The target is the transcriptional regulator MraZ from Pseudomonadota.

Target sequence: MAVPARHRELLSAAGVKELTITLHPDDALMIFPRPTWLKFRERLVALPFDSSPWKRMFLGNAMDVDIDNSSRVLIAPELRDAAGMARDVKLIGVGSHLELWDARRHAEHSARTKASTMPDSIKAFVF

Starting nanobody, numbered sequentially along the chain: QVQLQESGGGLVQAGGSLRLSCAASGNFDRLQGMGWYRQAPGKEREFVAAITQFGRKFYADSVKGRFTISRDNAKNTVYLQMNSLKPEDTAVYYCASLFSDYWGQGTQVTVSS

Predicted structure:
Amino acid sequence: MAVPARHRELLSAAGVKELTITLHPDDALMIFPRPTWLKFRERLVALPFDSSPWKRMFLGNAMDVDIDNSSRVLIAPELRDAAGMARDVKLIGVGSHLELWDARRHAEHSARTKASTMPDSIKAFVF
Amino acid sequence: QVQLQESGGGLVQAGGSLRLSCAASGNFDRLQGMGWYRQAPGKEREFVAAITQFGRKFYADSVKGRFTISRDNAKNTVYLQMNSLKPEDTAVYYCASLFSDYWGQGTQVTVSS
Repeated sequence: MAVPARHRELLSAAGVKELTITLHPDDALMIFPRPTWLKFRERLVALPFDSSPWKRMFLGNAMDVDIDNSSRVLIAPELRDAAGMARDVKLIGVGSHLELWDARRHAEHSARTKASTMPDSIKAFVF
Repeated sequence: QVQLQESGGGLVQAGGSLRLSCAASGNFDRLQGMGWYRQAPGKEREFVAAITQFGRKFYADSVKGRFTISRDNAKNTVYLQMNSLKPEDTAVYYCASLFSDYWGQGTQVTVSS
């Protein structure tokens, strides 16, 4: 099954094995190509810290990770626990990054979010 | 290509109300969080309110209880209802994506005493 065009374009444009993973305010994971993350981080740091309460969660939970030699991405236990992740997940492309959701909790939240095929550069998430 | 367009700004007397709208167009994934920031003359831009994909809301302390953020996913639009306006709320208000680098051009809100 083909990966949707927007997911392929994101990974292809990044062209890198370097990622940053952080916590989404709705208790999911956000996965950024590191160059994209660094540009976005510069914008967030320029804002007053105490006027953006979600900013502390977003920046404070960020972890750099590389795609390993087996095309897998390790999800740190603390990120897995904070996002309520079990074994079944859904991967969603949202333009500049990917979101990784627990499948049960995602189904409870929205029918409008579409499931995606795993990008070719990522074959599995390791918990 | 994504564009965010604010509307609803204007001149209002203290104690009055305004409703700002932010319409998104292009390939914007409306499932991302969106928010409002403001900048008064001579001050740094500050956070006002945010709403996430599934409706979790955040407010700056200075507007809590007076401002309400909401969204209409069918219209791809986020709203900021501003009640009990004060002269201190005078600023250019910007809508922005929370997790991507998209910003509107801003709309002026002026609250006269």

All structures and effects on binding are computed from a model's assessment of the interface, not measured.

What does p.Leu31Ala + p.Thr52Ser do to the starting binder? Its Leu31, in CDR1, has no consistent partner, while Thr52, in CDR2, rests against target Pro25 and Asp26 and hydrogen-bonds to the latter.

The mutant comes out behind in the prediction, leaving the start as the incumbent. It has no reliable placement on the target. Serine keeps the hydroxyl, so threonine's methyl group may matter, though either change could be responsible.

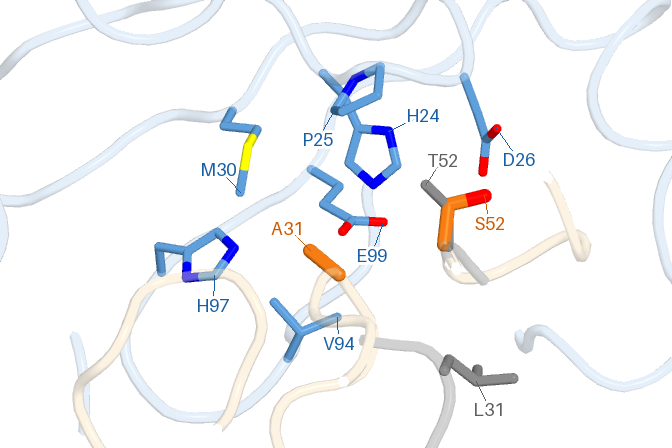
p.Leu31Ala + p.Thr52Ser overlaid on the incumbent's pose near target Pro25 and Asp26, with old side chains gray, new ones orange and target residues blue. Here and below, any dashes link polar atoms that lie close in one sampled model; some don't hold up in repeat predictions, and the text doesn't count them.

How does p.Leu31Phe + p.Phe99Leu fare? Binder Leu31 makes no lasting contact, but Phe99, in CDR3, nestles among target His24, Pro25, Met30, Trp54 and Phe58.

The prediction puts it far behind, with no trustworthy pose. Leucine is still hydrophobic, but may lack the size and flat face that this aromatic pocket suits.

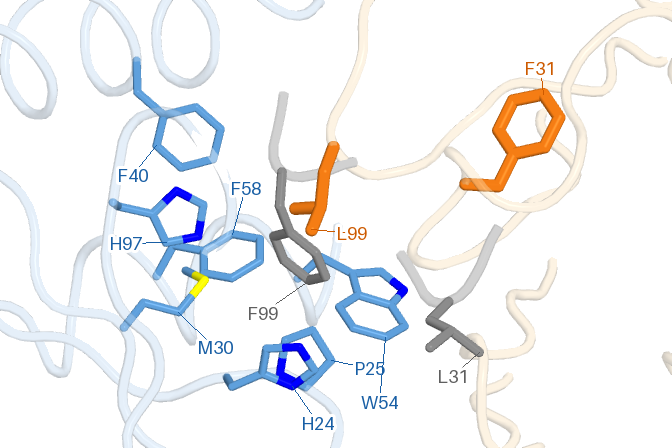
p.Leu31Phe + p.Phe99Leu with target His24, Met30, Trp54 and Phe58.

What about p.Thr52Arg + p.Phe99Val, which replaces both the binder's threonine at target Pro25 and Asp26 and its ring in that pocket?

This mutant comes out far behind, and the model cannot settle where it sits. Arginine could in principle pair with target Asp26 but may be too long, while valine probably underfills the pocket.

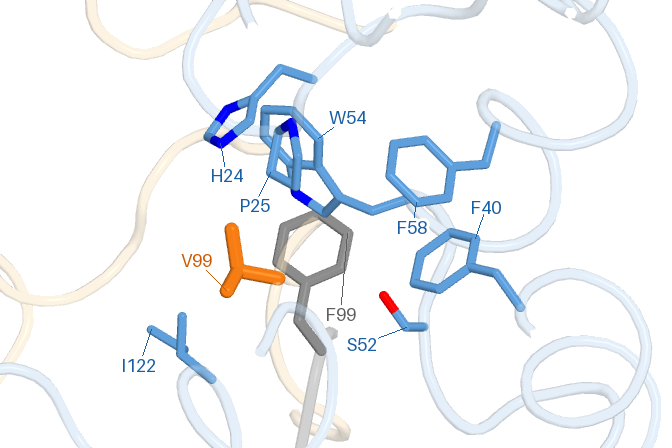
p.Phe99Val amid target His24, Pro25, Trp54 and Phe58.

Where does p.Asp29Ile + p.Gln32Ile land? In the binder's CDR1, Asp29 grazes target Gly93 and Val94, and Gln32 leans on that same valine.

It lands behind the incumbent. Isoleucine might seem a natural neighbor for valine, but with the pose uncertain, no new contacts are available to explain the result.

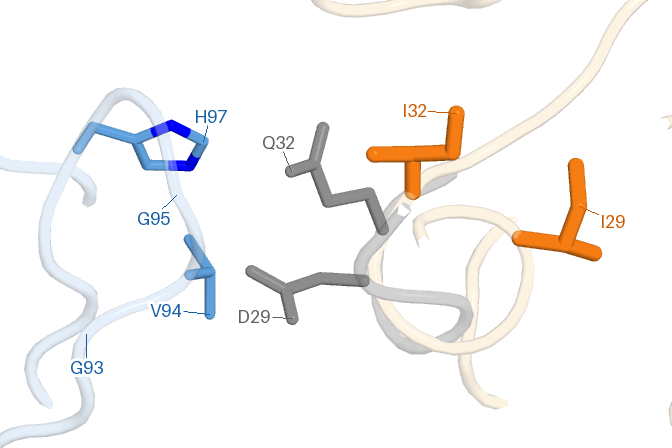
p.Asp29Ile + p.Gln32Ile beside target Gly93, Val94 and Gly95.

What follows from p.Thr52Ser + p.Leu98Gly? Binder Thr52 meets target Pro25 and Asp26, and binder Leu98, in CDR3, lies against Trp54 on a target helix.

The pair falls behind in the prediction and lacks a dependable pose. Glycine removes the side chain facing the tryptophan and may loosen the loop, although the serine could also contribute.

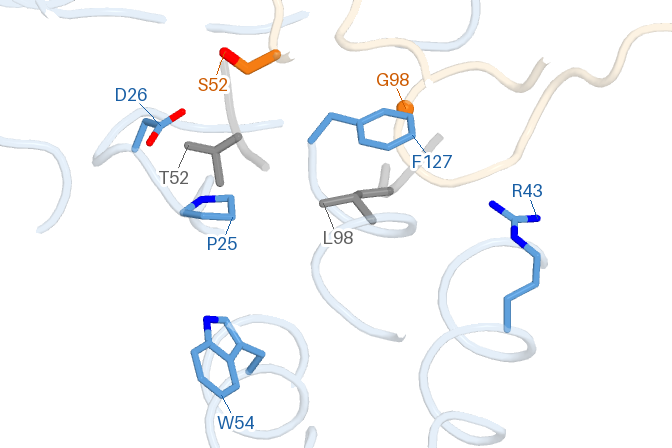
p.Thr52Ser + p.Leu98Gly with target Pro25, Asp26 and Trp54.

How does the binder take p.Asp29Arg + p.Phe99Tyr? Its Asp29 only brushes target Gly93 and Val94, whereas its Phe99 occupies the pocket lined by target Met30, Trp54 and Phe58.

The mutant trails far behind, its position unresolved. Tyrosine preserves the ring but adds a hydroxyl that may be costly to bury. The charge reversal in CDR1 is another possible cause.

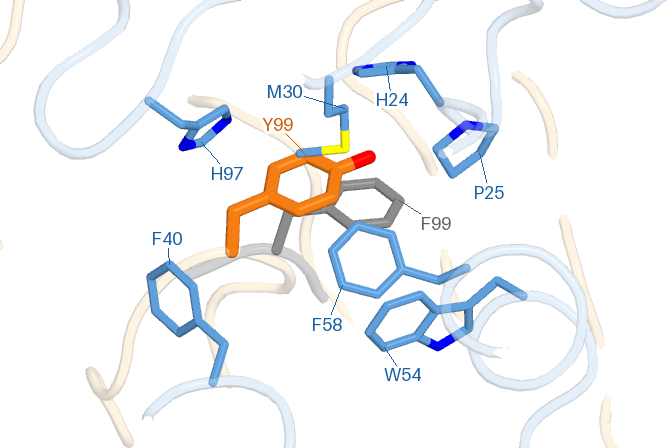
p.Phe99Tyr among target Met30, Phe40, Trp54 and Phe58.

What happens with p.Leu31Ile + p.Phe99Leu? Binder Leu31, without a regular partner, becomes its isomer, and binder Phe99 gives up the ring that touches target Trp54 and its neighbors.

It comes out far behind, with no credible placement. Leucine at binder position 99 has now fared alike with different changes at 31, which points toward the missing ring without isolating it.

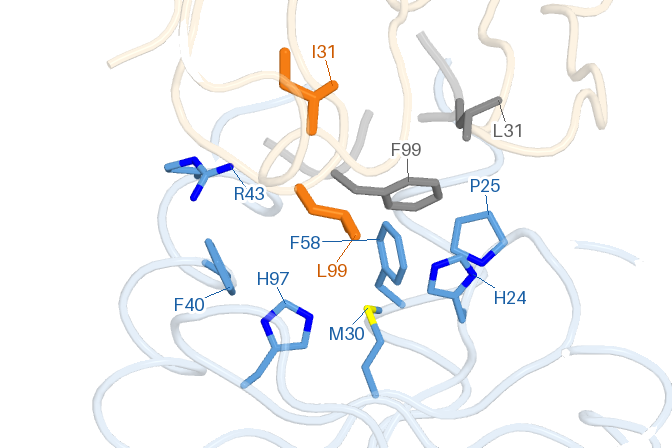
p.Leu31Ile + p.Phe99Leu near target His24, Met30, Phe40 and Phe58.

How does p.Arg30Lys + p.Leu98Glu compare? Binder Arg30, in CDR1, has no persistent contact, and binder Leu98 touches target Trp54.

This mutant comes out ahead in the prediction and becomes the incumbent. Binder Lys30 stays unengaged, while Glu98 keeps the tryptophan contact and hydrogen-bonds to target His24, despite the nearby negative charge of target Glu99. The binder shifts, bringing its Ala50 and Thr52 against target Trp54 and letting its Phe99 backbone bond to target Arg43. Binder Gln32, Thr52 and Phe99 lose their contacts with target Val94, Pro25 and His24, respectively. Glutamate may suit the site by offering both a nonpolar stem and a polar tip, but its effect cannot be separated from the lysine's.

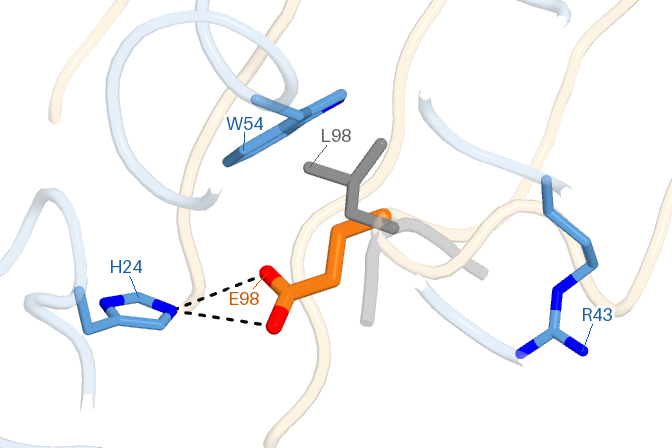
p.Leu98Glu with target His24, Arg43 and Trp54.

What does p.Ile51Val + p.Glu98Val do? Binder Ile51, in CDR2, skims target Trp54, while binder Glu98 rests on that ring and bonds to target His24.

The prediction leaves it far behind and cannot place it with confidence. Valine's side chain is short and cannot hydrogen-bond, a plausible liability at position 98, though trimming position 51 might also unsettle CDR2.

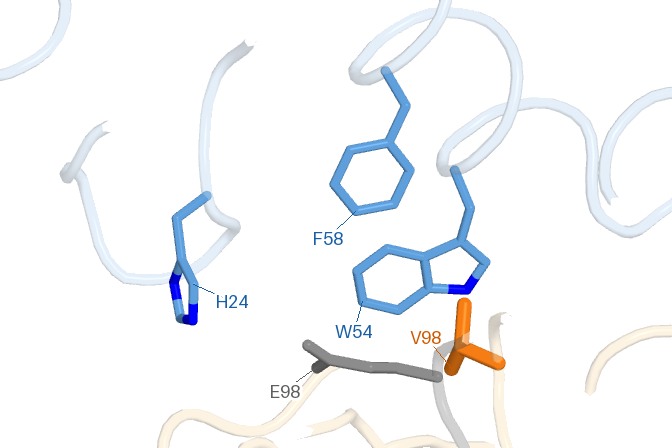
p.Glu98Val beside target His24, Trp54 and Phe58.

And p.Leu31Asp + p.Ser100Arg? In the incumbent, Leu31 lightly touches target Arg112, and CDR3's Ser100 sits against target Arg43.

The mutant ends up far behind, without a clear pose. A bulky positive side chain may crowd or repel target Arg43, and the new aspartate could disturb CDR1.

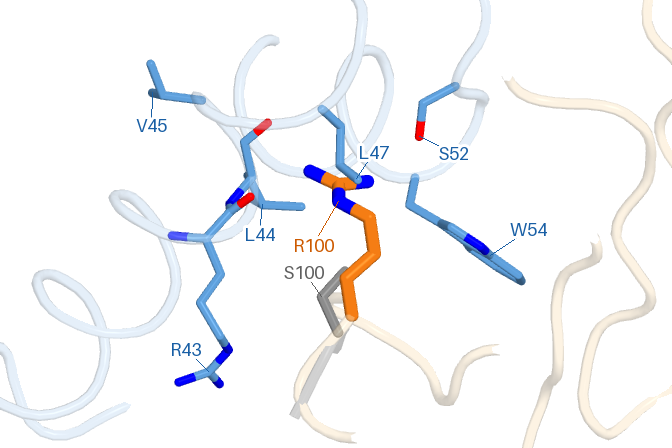
p.Ser100Arg overlaid on the incumbent's pose near target Arg43, Leu47 and Trp54.

Where does p.Met34Val + p.Phe99Tyr stand? Binder Met34, in CDR1, just reaches target Trp54. Binder Phe99 now contacts target Met30, Phe40, Phe58 and His97, with its backbone bonded to target Arg43.

It stands behind in the prediction. Binder Val34 still grazes the tryptophan, and a shifted pose brings framework Arg45 against target Pro48. Binder Tyr99 retains target Met30, Phe40 and His97 but loses target Phe58 and the backbone bond, suggesting that the hydroxyl makes the ring sit less well.

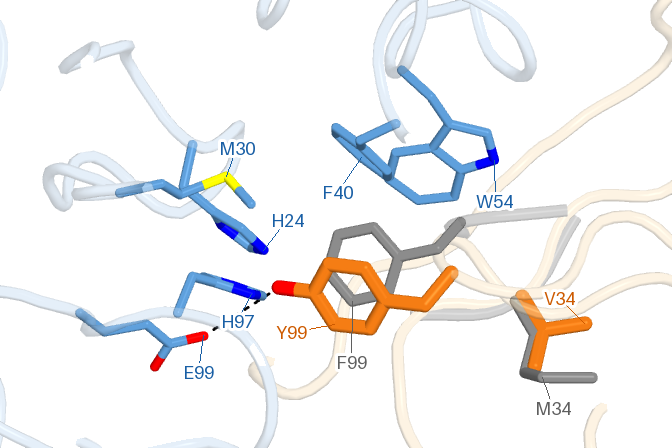
p.Met34Val + p.Phe99Tyr near target Met30, Phe40, Trp54 and His97, with the incumbent overlaid on the new pose.

What comes of p.Asp29Phe + p.Asp101Asn? Both binder aspartates make only glancing contact, Asp29 with target Val94 and Gly95, and CDR3's Asp101 with target Arg43.

The pair comes out far behind, and no reliable pose emerges. Such faint contacts do not explain so large a drop.

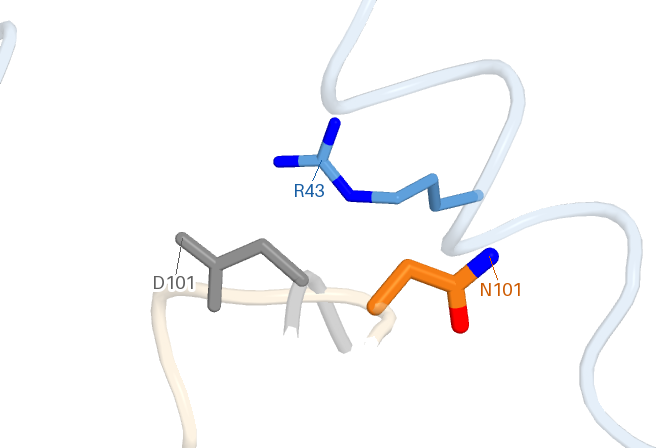
p.Asp101Asn overlaid on the incumbent's pose beside target Arg43.

How does p.Ile51Leu + p.Asp101Tyr fare, given that binder Ile51 and Asp101 merely brush target Trp54 and Arg43, respectively?

The prediction places it behind. Binder Leu51 remains marginal, and Tyr101 settles against target Phe40 and Arg43, but binder Phe99 loses touch with target His97. The added ring may gain its contacts at the expense of its neighbor's fit.

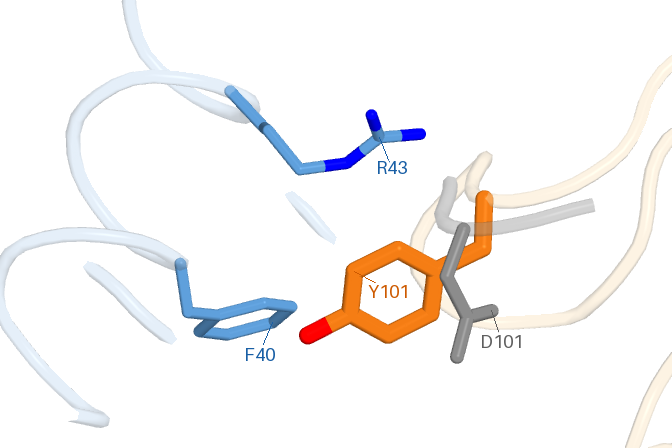
p.Asp101Tyr with target Phe40 and Arg43.

What about p.Gln53Leu + p.Asp101Arg? Binder Gln53, in CDR2, grazes target Asp26 and Glu99, while binder Asp101 is in light contact with target Arg43.

The mutant moves ahead in the prediction and takes over as incumbent. Binder Leu53 only skims target Asp26, and binder Arg101 lies against target Arg43 despite their shared charge. As the pose shifts, binder Gln32 hydrogen-bonds to target His24, while binder Glu98 releases both that histidine and target Trp54. Binder Thr52 regains target Pro25, and binder Phe58 moves from that proline to target Trp54. Arginines can stack, but the gain may instead reflect the overall rearrangement, and neither change can be credited alone.

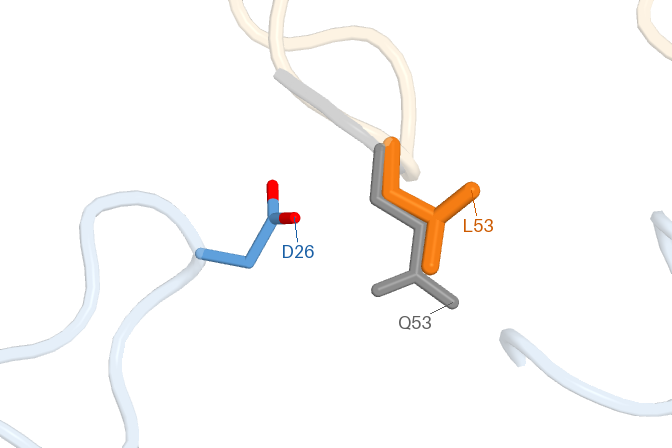
p.Gln53Leu near target Asp26, with the earlier binder overlaid on the new pose.

What is the effect of p.Asp29Gln + p.Arg56Tyr? Binder Asp29 now has no stable contact, while Arg56, in CDR2, bonds to the backbone of target Pro25 and forms a salt bridge with target Asp27.

This mutant drops far behind, its placement uncertain. Tyrosine cannot supply a positive charge to this acidic target loop, which is a likely reason.

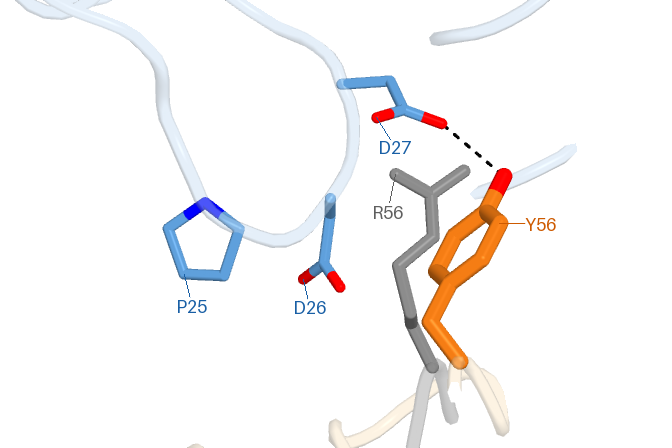
p.Arg56Tyr beside target Pro25, Asp26 and Asp27.

How does p.Phe54Ile + p.Arg56Val turn out? Binder Phe54, in CDR2, lies against target Asp26, Trp101 and His109, its backbone bonded to the aspartate. Binder Arg56 holds target Pro25 and Asp27.

It comes out far behind, with no convincing pose. Valine cannot make arginine's salt bridge either, and isoleucine, which branches close to the backbone, may fit the loop poorly.

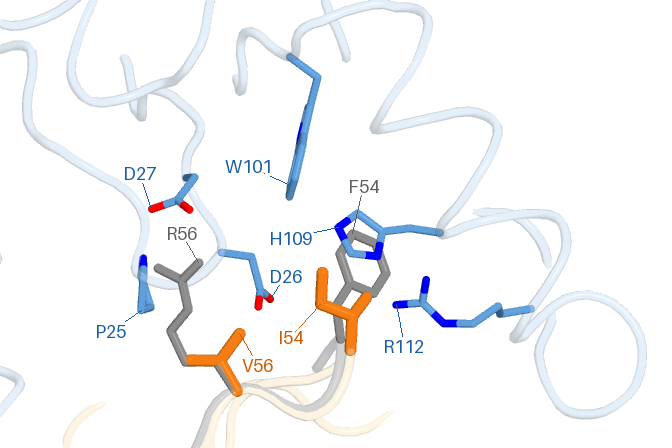
p.Phe54Ile + p.Arg56Val overlaid on the incumbent's pose near target Asp26, Asp27, Trp101 and His109.

Where does p.Asp29Phe + p.Thr52Ser fall? Binder Asp29 lacks a regular partner, whereas Thr52 touches target Pro25, Asp26 and Trp54 and hydrogen-bonds to the aspartate.

It falls far behind in the prediction and cannot be placed reliably. The lost methyl may weaken packing, but every mutant replacing binder Asp29 has also trailed, so a role for that residue in shaping CDR1 remains possible.

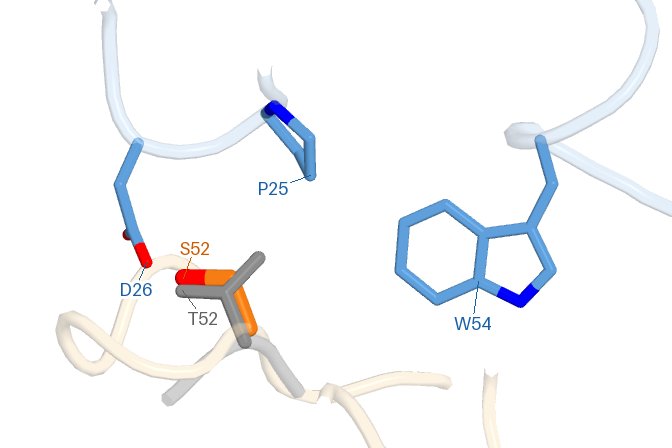
p.Thr52Ser overlaid on the incumbent's pose with target Pro25, Asp26 and Trp54.

What does p.Gln32Asp + p.Phe54Leu bring? Binder Gln32 hydrogen-bonds to target His24, and binder Phe54 meets target Asp26, Trp101 and His109.

The mutant comes out ahead and becomes the incumbent. Binder Asp32 keeps the histidine bond and adds a salt bridge to target Arg112, although target Asp26 and Glu99 are close. Binder Leu54 preserves the old contacts, including the backbone bond, and reaches target Ala111. Binder Lys30 bonds to that alanine's backbone, and binder Leu53 meets target Ala111 and Arg112. Meanwhile, binder Thr52 and Asn73 part from target Trp54 and Thr117, respectively. Closer engagement around target Arg112 plausibly outweighs these losses, with each change's share unknown.

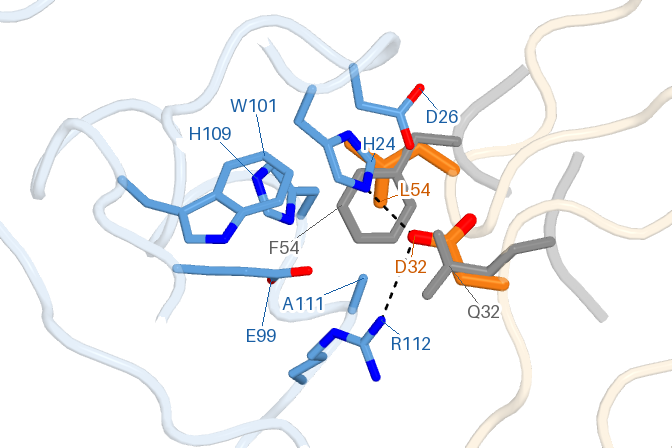
p.Gln32Asp + p.Phe54Leu with target His24, Asp26, Trp101, Ala111 and Arg112.

This mutant is the best design overall, far ahead of the start in the prediction and with a confidently modelled interface. It carries p.Arg30Lys + p.Gln32Asp + p.Gln53Leu + p.Phe54Leu + p.Leu98Glu + p.Asp101Arg.

Its sequence: QVQLQESGGGLVQAGGSLRLSCAASGNFDKLDGMGWYRQAPGKEREFVAAITLLGRKFYADSVKGRFTISRDNAKNTVYLQMNSLKPEDTAVYYCASEFSRYWGQGTQVTVSS

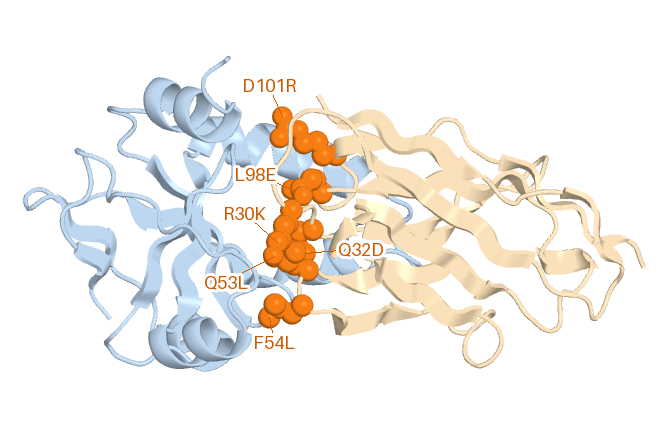
The whole final complex, with the target pale blue, the binder pale orange and side chains that differ from the start as orange spheres.

The predictions favor a binder that keeps Phe99 in the pocket formed by target His24, Pro25, Phe40, Trp54 and Phe58. Nonpolar contacts surround it: binder Ala50 and Phe58 cover target Trp54, framework Tyr37 and Trp103 meet target Leu47, and framework Phe47 lies along target Ser51 to Pro53. At the target's Pro25 to Asp27 stretch, the favored binder residues are Thr52, with both hydroxyl and methyl, and the positively charged Arg56.

Toward target Ala111 and Arg112, the predictions favor binder leucines at 53 and 54, a hydrogen-bonding Lys30, and an Asp32 that links target His24 and Arg112. Binder Glu98 and Arg101 each accompany a gain despite a like charge nearby, so charge matching alone is a poor guide.

Because the changes come in pairs, single-position lessons remain inferences. The predictions disfavor shrinking binder Phe99 or adding a hydroxyl to it, replacing Thr52 or Arg56, and placing glycine or valine at 98 or arginine at 100. Binder Asp29 and Leu31 also deserve caution: they make little contact with the target, yet every mutant that alters either comes out behind.